# Interface mutations in an antibody Fv directed at an archaeal protein adenylyltransferase

The target was a protein adenylyltransferase from Euryarchaeota, possibly a single domain of the full protein. Its site spanned an N-terminal helix, several strand residues, and the helices and loop leading to the C-terminus.

Target sequence: MVDPKKNEEIGTYLHKLHEMLPDLKKRYPVSYMGIFGSVVRGEQTSSSDLDILVEFNGTITLLGYARLEEELSQAFGVRVDLVSKNALKPRIGRHILAEVVEA

Starting design: VH: EVQLVQSGAEVKKPGASVKVSCKASGYVFTGNEMHWVRQAPGQGLEWIGGIYPYDGKTFYRRKFQGRVTMTADTSTSTVYMELSSLRSEDTAVYYCARATRLYGIFDYWGQGTLVTVSS VL: DVQVTQSPSSLSASVGDRVTITCRSSESAADVSGNDRLSWYLHKPGKAPQLLIYEASNLASGVPDRFSGSGSGTDFTLTISSLQPEDFATYYCQQYSNGTYTFGQGTKVEIK

Predicted starting complex, target first:
Amino acid sequence: MVDPKKNEEIGTYLHKLHEMLPDLKKRYPVSYMGIFGSVVRGEQTSSSDLDILVEFNGTITLLGYARLEEELSQAFGVRVDLVSKNALKPRIGRHILAEVVEA
Amino acid sequence: EVQLVQSGAEVKKPGASVKVSCKASGYVFTGNEMHWVRQAPGQGLEWIGGIYPYDGKTFYRRKFQGRVTMTADTSTSTVYMELSSLRSEDTAVYYCARATRLYGIFDYWGQGTLVTVSS
Amino acid sequence: DVQVTQSPSSLSASVGDRVTITCRSSESAADVSGNDRLSWYLHKPGKAPQLLIYEASNLASGVPDRFSGSGSGTDFTLTISSLQPEDFATYYCQQYSNGTYTFGQGTKVEIK
Repeated sequence: MVDPKKNEEIGTYLHKLHEMLPDLKKRYPVSYMGIFGSVVRGEQTSSSDLDILVEFNGTITLLGYARLEEELSQAFGVRVDLVSKNALKPRIGRHILAEVVEA
Repeated sequence: EVQLVQSGAEVKKPGASVKVSCKASGYVFTGNEMHWVRQAPGQGLEWIGGIYPYDGKTFYRRKFQGRVTMTADTSTSTVYMELSSLRSEDTAVYYCARATRLYGIFDYWGQGTLVTVSS
Repeated sequence: DVQVTQSPSSLSASVGDRVTITCRSSESAADVSGNDRLSWYLHKPGKAPQLLIYEASNLASGVPDRFSGSGSGTDFTLTISSLQPEDFATYYCQQYSNGTYTFGQGTKVEIK
């Protein structure tokens, strides 16, 4: 069960991602973003990354990917671990399927 | 644990409307779309449409556009589907289902609501 | 509109049999990344549908490994390697394309 205080935190991250998403979609070939990991489970610590899942609907370069990840990190004020759906192995994919919160 | 609990069975006359509810628990309600799928007697599953509770954006199968309205109440974590101008062929079991758009699937389903349309 | 057709419409089988169901789509199920947005569900009367397979071949959580999915593009197959008593049900494939969900007409698997 998610702690109400930590549930408020994921709501804040989700809202901010929703605010950014229209502009991100204009500048990057993004079709989906979602939040997963410890923040969704209410298990985050002060040193936890913010795990963001992304799906692309076009080609992105390694430099573009790194730029997007850094932009997100700066916007959220925490280290963002940007994970592409196509990079997921099946076992990890099943865990993310169970918990991802769509933006 | 994710749970979707639907309102009870309904009996309606042709031309009336029905509103079915689906109360969600066990996940971030605004983080997934909620969809509706029906099954008429002797028929297969048929997708009706869905709603994204965060912003209320709806997606209706063309067949149902103009007759279906979906709404979400985030304060109660409840989605509603209203189907108007009912006909006998609308007799069906109506399911709400949580969609995971990332994979294009329905991973959790409500128990179903029987709607009977008869004169 | 995408049309999805299953074959056969029904079949009779005994416990222990290998069962194969096919699903054909009028449009490729592949997304821009090449992932096939084709899934399989089990449905018993009086119960909610249950997800078995997603993205053509991935086993959903808690689903026994006697179930498997294969295929790509427009042609897909669900296989039950050794049918169990609890597997007598109606099976549906479902394609996702451009925000639209399309079910096949279903395949009823009955006890022989």

All structures and changes in binding were computed by a model, and none was measured. Numbering runs sequentially along each chain, without an antibody scheme. Binder residues are labelled VH or VL, and unlabelled residues belong to the target. Each mutant was made from the running best, initially the starting design.

## VH Gly31Ile + VH Arg101Asn

Predicted binding strength for this mutant was far lower than for the starting design. Both original residues had engaged Glu102, VH Gly31 through a hydrogen bond between backbones and VH Arg101 through a salt bridge. The mutant could not be placed reliably on the target, and either mutation may have been responsible.

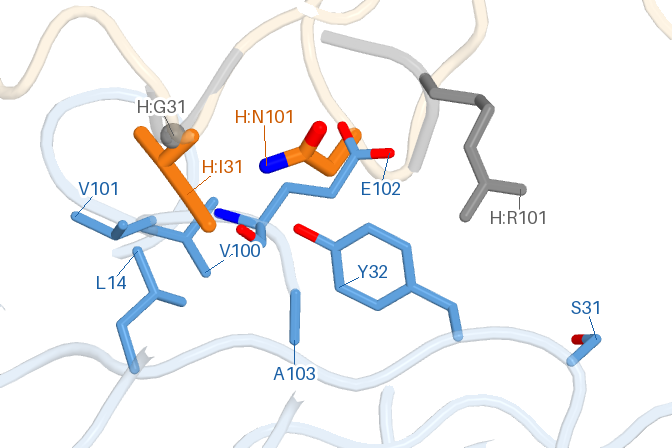
VH Gly31Ile + VH Arg101Asn overlaid on the earlier pose near Tyr32 and Glu102, with old side chains gray, new ones orange and target residues blue. These views use one predicted model apiece and draw its polar contacts as dashes; the text follows the consensus of the predictions, so the two can differ.

## VL Ala29Val

The VL Ala29Val mutant was predicted to lose much of its affinity. This CDR-L1 alanine had made no stable target contact, so the contacts did not explain why the mutant lacked a dependable pose. The branched valine may have distorted the loop.

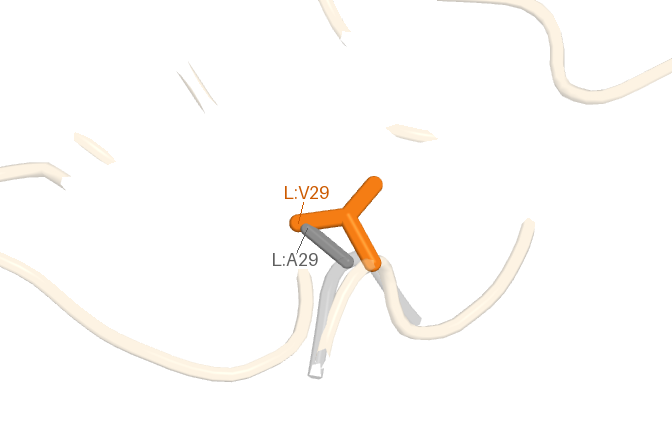
VL Ala29Val overlaid on the earlier pose, with no target residue near enough to draw.

## VH Thr30Lys + VH Tyr52Ser

After these mutations, the modelled binder held the target far more loosely than the running best did. VH Thr30 had only grazed Leu14 and Glu102, whereas VH Tyr52 had packed against His18 and hydrogen-bonded to both it and the Glu102 backbone. No reliable complex emerged. Serine was probably too short to bridge those residues, although the lysine may also have contributed.

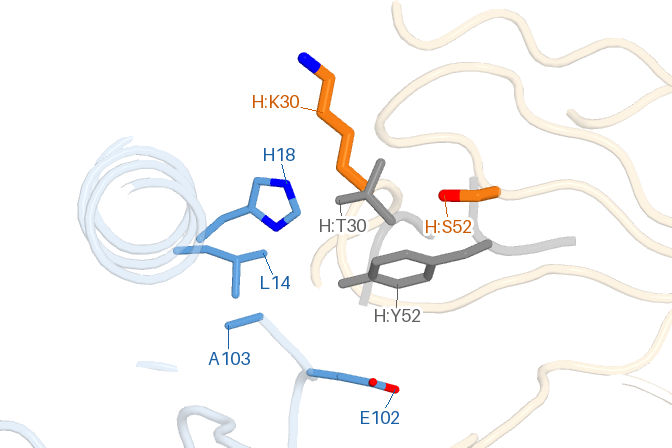
VH Thr30Lys + VH Tyr52Ser beside Leu14, His18 and Glu102.

## VL Ser33Asn

Once VL Ser33Asn was made, the predicted interaction was strengthened, and this mutant became the running best. Serine had hydrogen-bonded to Asn86. Asparagine kept that bond, packed against Asn86 and also bonded to the Phe56 backbone, suggesting that its longer amide side chain could span both partners. Elsewhere, VH Tyr54 gained packing with His15, while VH Tyr52 lost its hydrogen bond to His18.

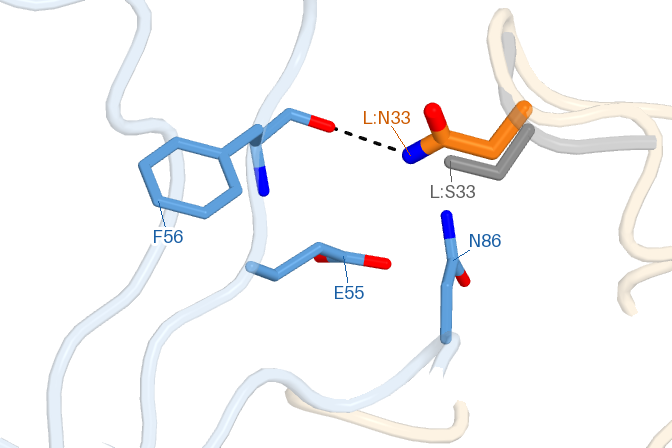
VL Ser33Asn beside target Glu55, Phe56 and Asn86.

## VH Arg101Met + VH Tyr103Phe

With this CDR-H3 pair, the binder was expected to bind far less tightly. VH Arg101 had packed against Glu102 and formed a salt bridge with it, while VH Tyr103 had rested on Lys85 and Leu97. The mutant's placement was uncertain. Since phenylalanine retains the aromatic ring, losing arginine seemed the likelier cause.

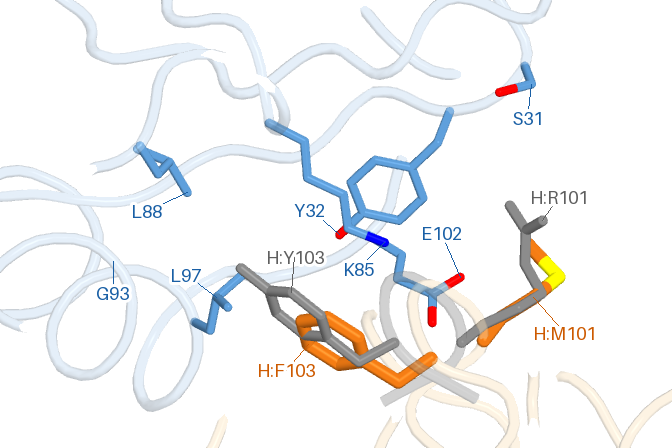
VH Arg101Met + VH Tyr103Phe among Tyr32, Lys85, Leu97 and Glu102.

## VH Gly31Glu

Computed binding strength for VH Gly31Glu fell far below that of the running best, and no trustworthy pose was found. Glycine had bonded backbone to backbone with Glu102. Such a close approach probably left little room for a side chain, and a carboxylate could also have been repelled by Glu102.

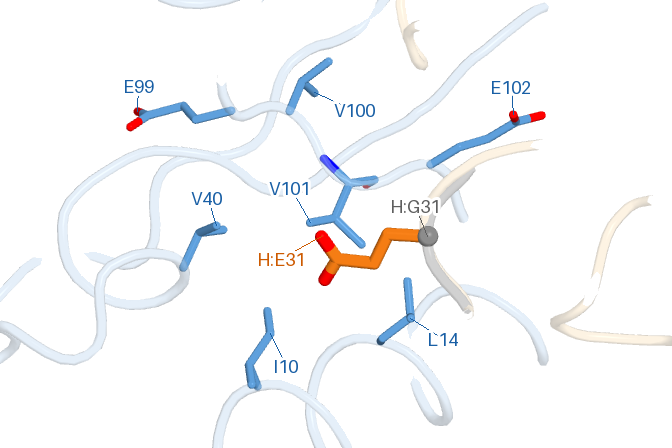
VH Gly31Glu overlaid on the earlier pose near Leu14, Val101 and Glu102.

## VH Gly31Asp + VL Tyr54Phe

This mutant was predicted to suffer a large loss of affinity. It replaced both the glycine bonded to Glu102 and a framework tyrosine lying against Arg94 and Leu97, and its own contacts could not be assigned. The resemblance to VH Gly31Glu pointed to the aspartate, but the VL mutation was not tested alone.

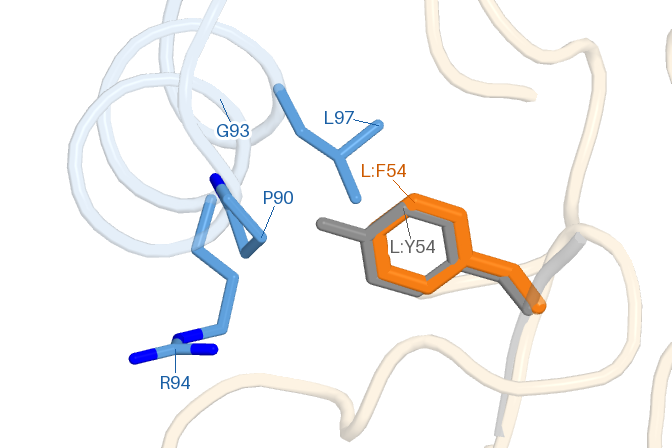
VL Tyr54Phe overlaid on the earlier pose near Arg94 and Leu97.

## VH Val28Tyr + VH Thr30Ile

After these CDR-H1 mutations, the binder was modelled as holding the target far more tightly, and both were carried forward. VH Val28 had packed against Val101; tyrosine also reached Asn7 and Ile10 and hydrogen-bonded to the Gly11 backbone. VH Ile30 packed against Leu14, which threonine had only brushed.

Nearby, VH Tyr54 gained contact with Leu14, VH Asn32 bonded to the Val100 backbone, and VH Tyr52 recovered its bond to His18. VH Glu33 no longer lay close to the similarly charged Glu102. Better burial of the nonpolar face of the N-terminal helix was a plausible explanation, although neither mutation could be credited separately.

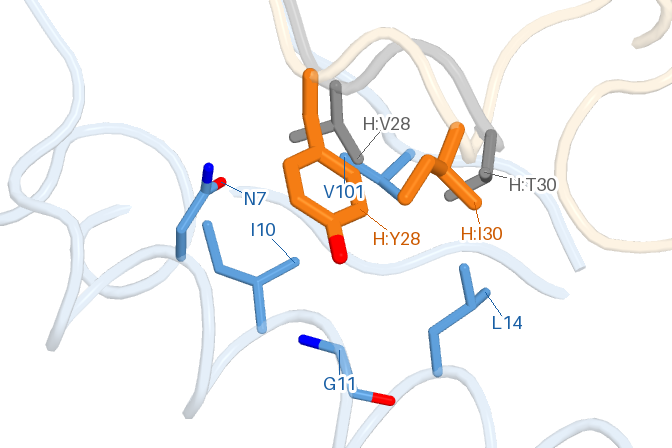
VH Val28Tyr + VH Thr30Ile beside Asn7, Ile10, Gly11, Leu14 and Val101.

## VH Gly31Lys + VH Thr100Arg

Once these mutations were made, the computed interaction was severely undermined. VH Lys31 packed against Val101 and Ala103 and bonded to the Ala103 backbone, but glycine's bond to Glu102 was gone. VH Arg100 kept threonine's packing with Leu97 and added bonds to the Leu97 and Val100 backbones. These additions apparently did not offset the disruption, which included the bonds from VH Asn32 to Val100 and VH Tyr52 to His18.

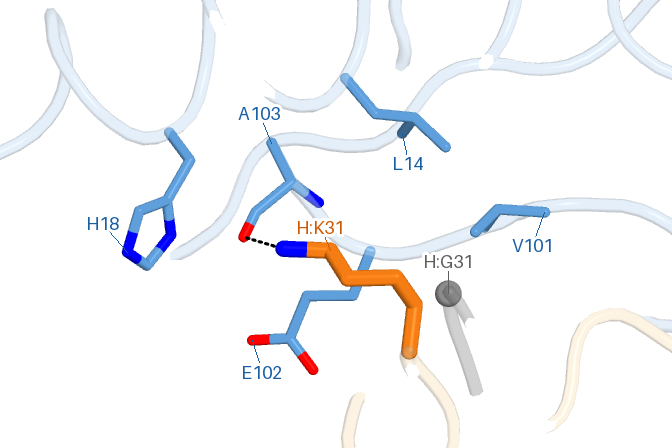
VH Gly31Lys beside Val101, Glu102 and Ala103.

## VH Tyr28Val + VH Asp107Ala

With this pair, the binder was expected to bind more tightly, and it became the running best. The restored VH Val28 packed against Ile10 and Val101, giving up tyrosine's contacts with Asn7 and Gly11. VH Ala107, like the aspartate, scarcely touched Leu97.

VH Arg98 and VH Thr100 gained hydrogen bonds to the Leu97 backbone, while VL Asn33 lost its contacts with Asn86 and VL Leu59 its backbone bond to Arg94. Removing the aspartate may have let CDR-H3 settle differently, but its effect was not isolated.

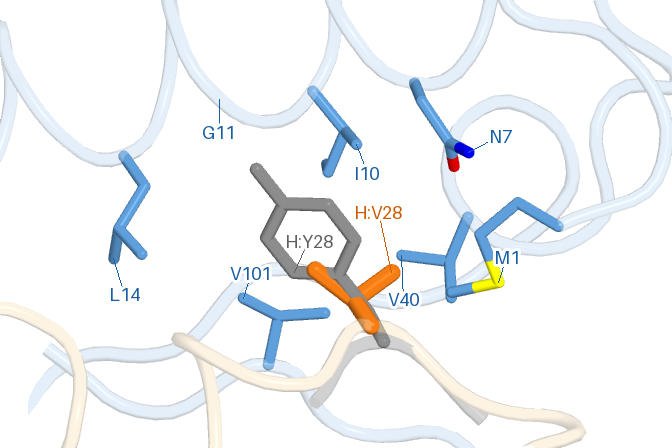
VH Tyr28Val beside Asn7, Ile10, Gly11 and Val101.

## VH Gly31Leu + VH Tyr54Gln

Modelled binding strength was far lower for this mutant than for the running best, with no convincing placement. VH Tyr54 had covered Leu14, His15 and His18 and hydrogen-bonded to His15. Glutamine lacks that broad ring, and leucine may have crowded the backbone contact that glycine had made with Glu102.

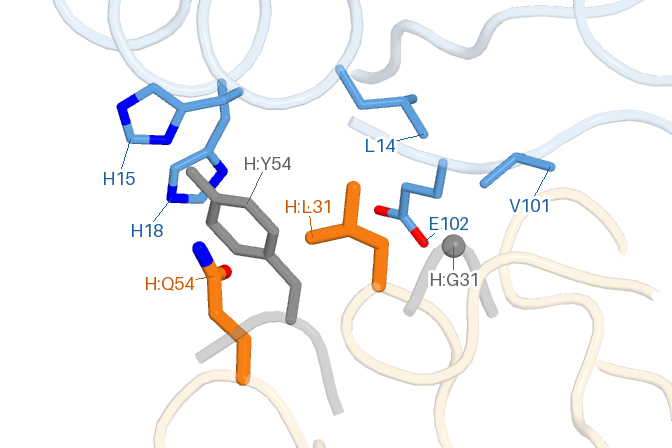
VH Gly31Leu + VH Tyr54Gln near Leu14, His15, His18 and Glu102.

## VL Arg37Ser + VL Leu59Tyr

This mutant was predicted to keep roughly the affinity of the running best and was not adopted. Serine lost the salt bridge from VL Arg37 to target Glu55, but also removed a positive charge near Lys85, so the effects may have cancelled. VL Tyr59, like leucine, only skimmed Arg94.

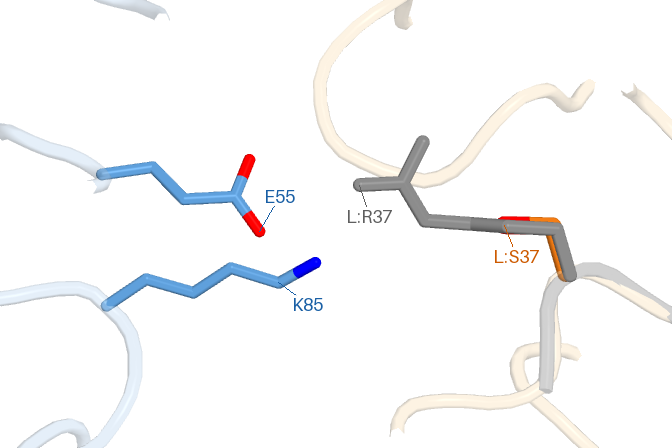
VL Arg37Ser beside target Glu55 and Lys85.

## VH Val28Tyr + VH Arg101Met

After these mutations, the binder's predicted hold was far looser. Tyrosine kept valine's packing and regained the bond to Gly11. Methionine preserved arginine's packing with Tyr32 and backbone bond to Glu102, but not its bond to the Ala103 backbone. Hydrogen bonds from VH Asn32, VH Thr100 and VH Tyr103 also disappeared. Because VH Tyr28 had featured in an earlier improvement, methionine seemed the likelier cause.

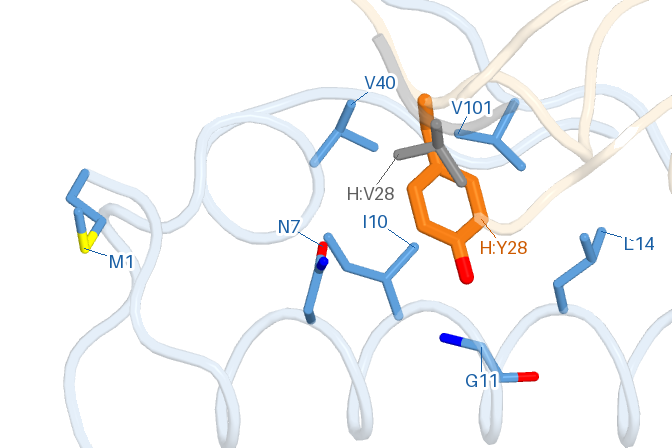
VH Val28Tyr beside Ile10, Gly11 and Val101.

## VH Thr100Asn + VH Arg101Met

Once this pair was introduced, the modelled interaction was greatly weakened. VH Asn100 still packed against Leu97 but lacked threonine's bond to its backbone. VH Met101 contacted Glu102 without arginine's links to Tyr32 and Ala103. VH Asn32 and VH Leu102 also lost bonds to Glu102, suggesting a wider loosening of the polar network around the C-terminus.

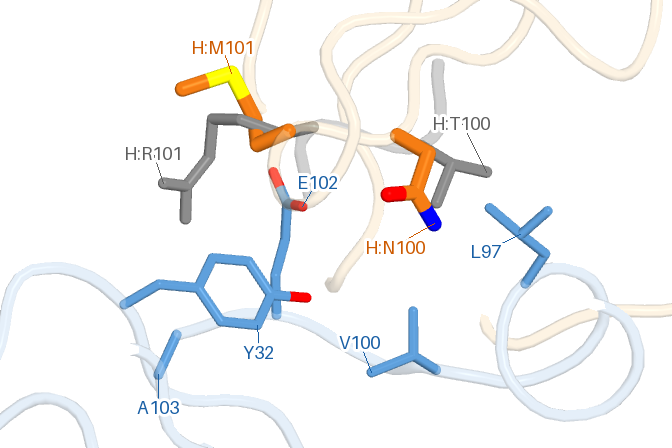
VH Thr100Asn + VH Arg101Met among Tyr32, Leu97, Glu102 and Ala103.

## VH Tyr103Phe

With VH Tyr103Phe alone, the binder was expected to bind about as tightly, and the running best was retained. Phenylalanine kept the packing against Lys85 and Leu97 while losing the bond to the Gly93 backbone. The hydroxyl thus appeared dispensable, which further implicated methionine in the earlier VH Arg101Met + VH Tyr103Phe mutant, albeit on a different background.

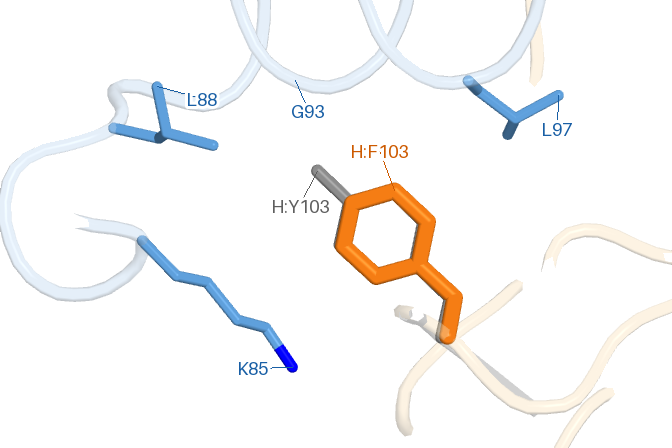
VH Tyr103Phe beside Lys85, Gly93 and Leu97.

## VH Ile105Met + VL Ser61Gly

Predicted binding strength was about level with the running best, and neither mutation was kept. Methionine lay against Leu97 as isoleucine had, while glycine gave up a marginal contact with Arg94. Gains elsewhere, including VH Val2 against Ala98, may have balanced losses such as the bond from VH Thr100 to Leu97.

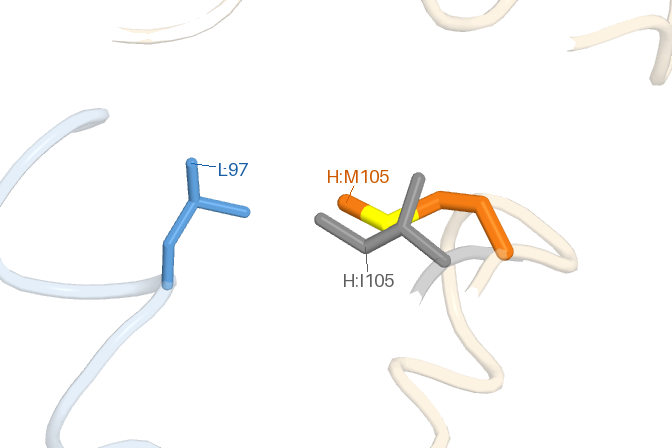
VH Ile105Met beside Leu97.

## VH Gly31Met + VH Tyr103Asp

This mutant was computed to lose a great deal of affinity, and its binding geometry was unresolved. Methionine may have obstructed the approach that glycine had made to Glu102. Aspartate removed the ring packed against Lys85 and Leu97, and its charge was probably ill suited to the leucine surface.

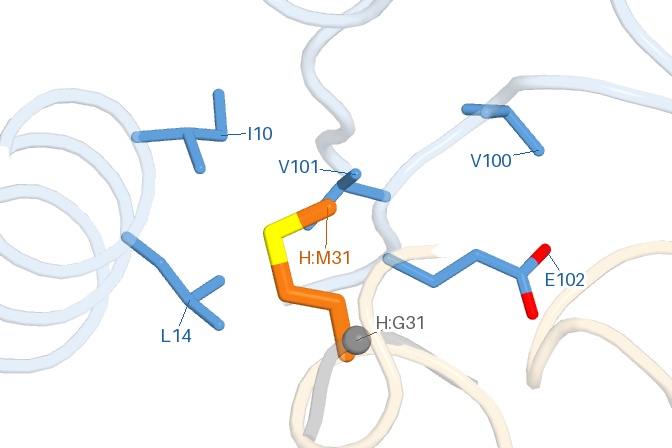
VH Gly31Met overlaid on the earlier pose near Leu14, Val101 and Glu102.

## VH Tyr52Glu + VH Arg98Phe

After these mutations, the binder was predicted to hold the target much more loosely. Neither new residue made a stable contact, whereas VH Tyr52 had bridged His18 and Glu102, and VH Arg98 had bonded to the Leu97 and Ala98 backbones. VH Ile30 and VH Asn32 also lost contacts, although VH Arg101 regained its salt bridge. Glutamate may have been repelled by Glu102, and the phenylalanine side chain offered no hydrogen-bond donor.

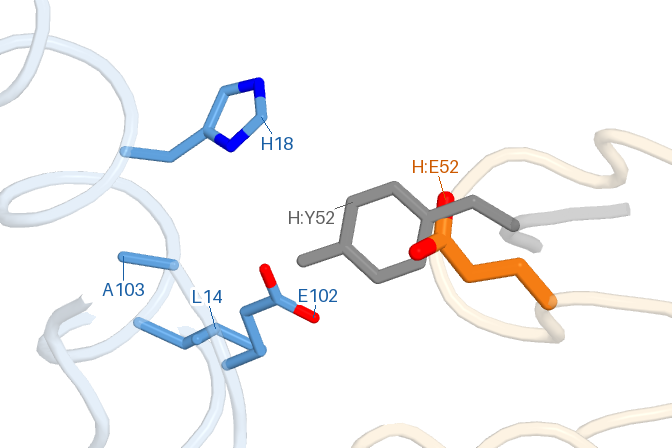
VH Tyr52Glu beside Leu14, His18 and Glu102.

## The overall best design and the preferences of the site

The best design carried VH Thr30Ile + VH Asp107Ala + VL Ser33Asn, with VH position 28 returned to valine. It was predicted to bind far more tightly than the starting design, through a confidently modelled interface.

Final design: VH: EVQLVQSGAEVKKPGASVKVSCKASGYVFIGNEMHWVRQAPGQGLEWIGGIYPYDGKTFYRRKFQGRVTMTADTSTSTVYMELSSLRSEDTAVYYCARATRLYGIFAYWGQGTLVTVSS VL: DVQVTQSPSSLSASVGDRVTITCRSSESAADVNGNDRLSWYLHKPGKAPQLLIYEASNLASGVPDRFSGSGSGTDFTLTISSLQPEDFATYYCQQYSNGTYTFGQGTKVEIK

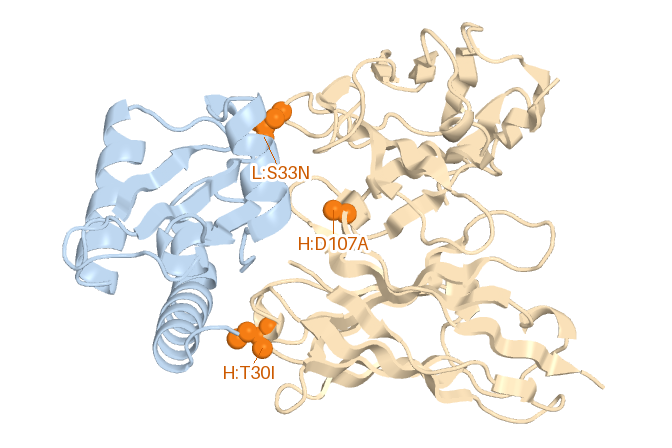
The final complex, with the target pale blue, the binder pale orange and side chains differing from the start as orange spheres.

The predictions favored a binder that lay closely along the target's C-terminal segment and hydrogen-bonded to its backbone. VH Gly31 paired with Glu102, supported by polar side chains at VH Asn32, VH Arg98, VH Thr100 and VH Arg101. Every mutant replacing VH Gly31 or VH Arg101 fared far worse, although only the glycine was ever changed alone.

Against the N-terminal helix, the favored designs had nonpolar VH Ile30 on Leu14 and the hydrogen-bonding rings of VH Tyr52 and VH Tyr54 on His18 and His15. Both valine and tyrosine appeared in improved designs at VH position 28. In CDR-H3, VH Leu102 covered Tyr32, Leu53 and Lys85, while Leu97 accepted tyrosine or phenylalanine at VH position 103 and, apparently, isoleucine or methionine at VH position 105. Alanine at VH position 107 was favored as part of a pair.

In VL, the predictions preferred asparagine to serine at position 33, and the best design retained the salt bridge from VL Glu55 to Lys85. VL positions 37, 59 and 61 seemed tolerant. The predictions argued against adding a side chain at VH position 31, enlarging VL Ala29 to valine and, on the evidence of paired mutations, removing the VH interface arginines or aromatic rings.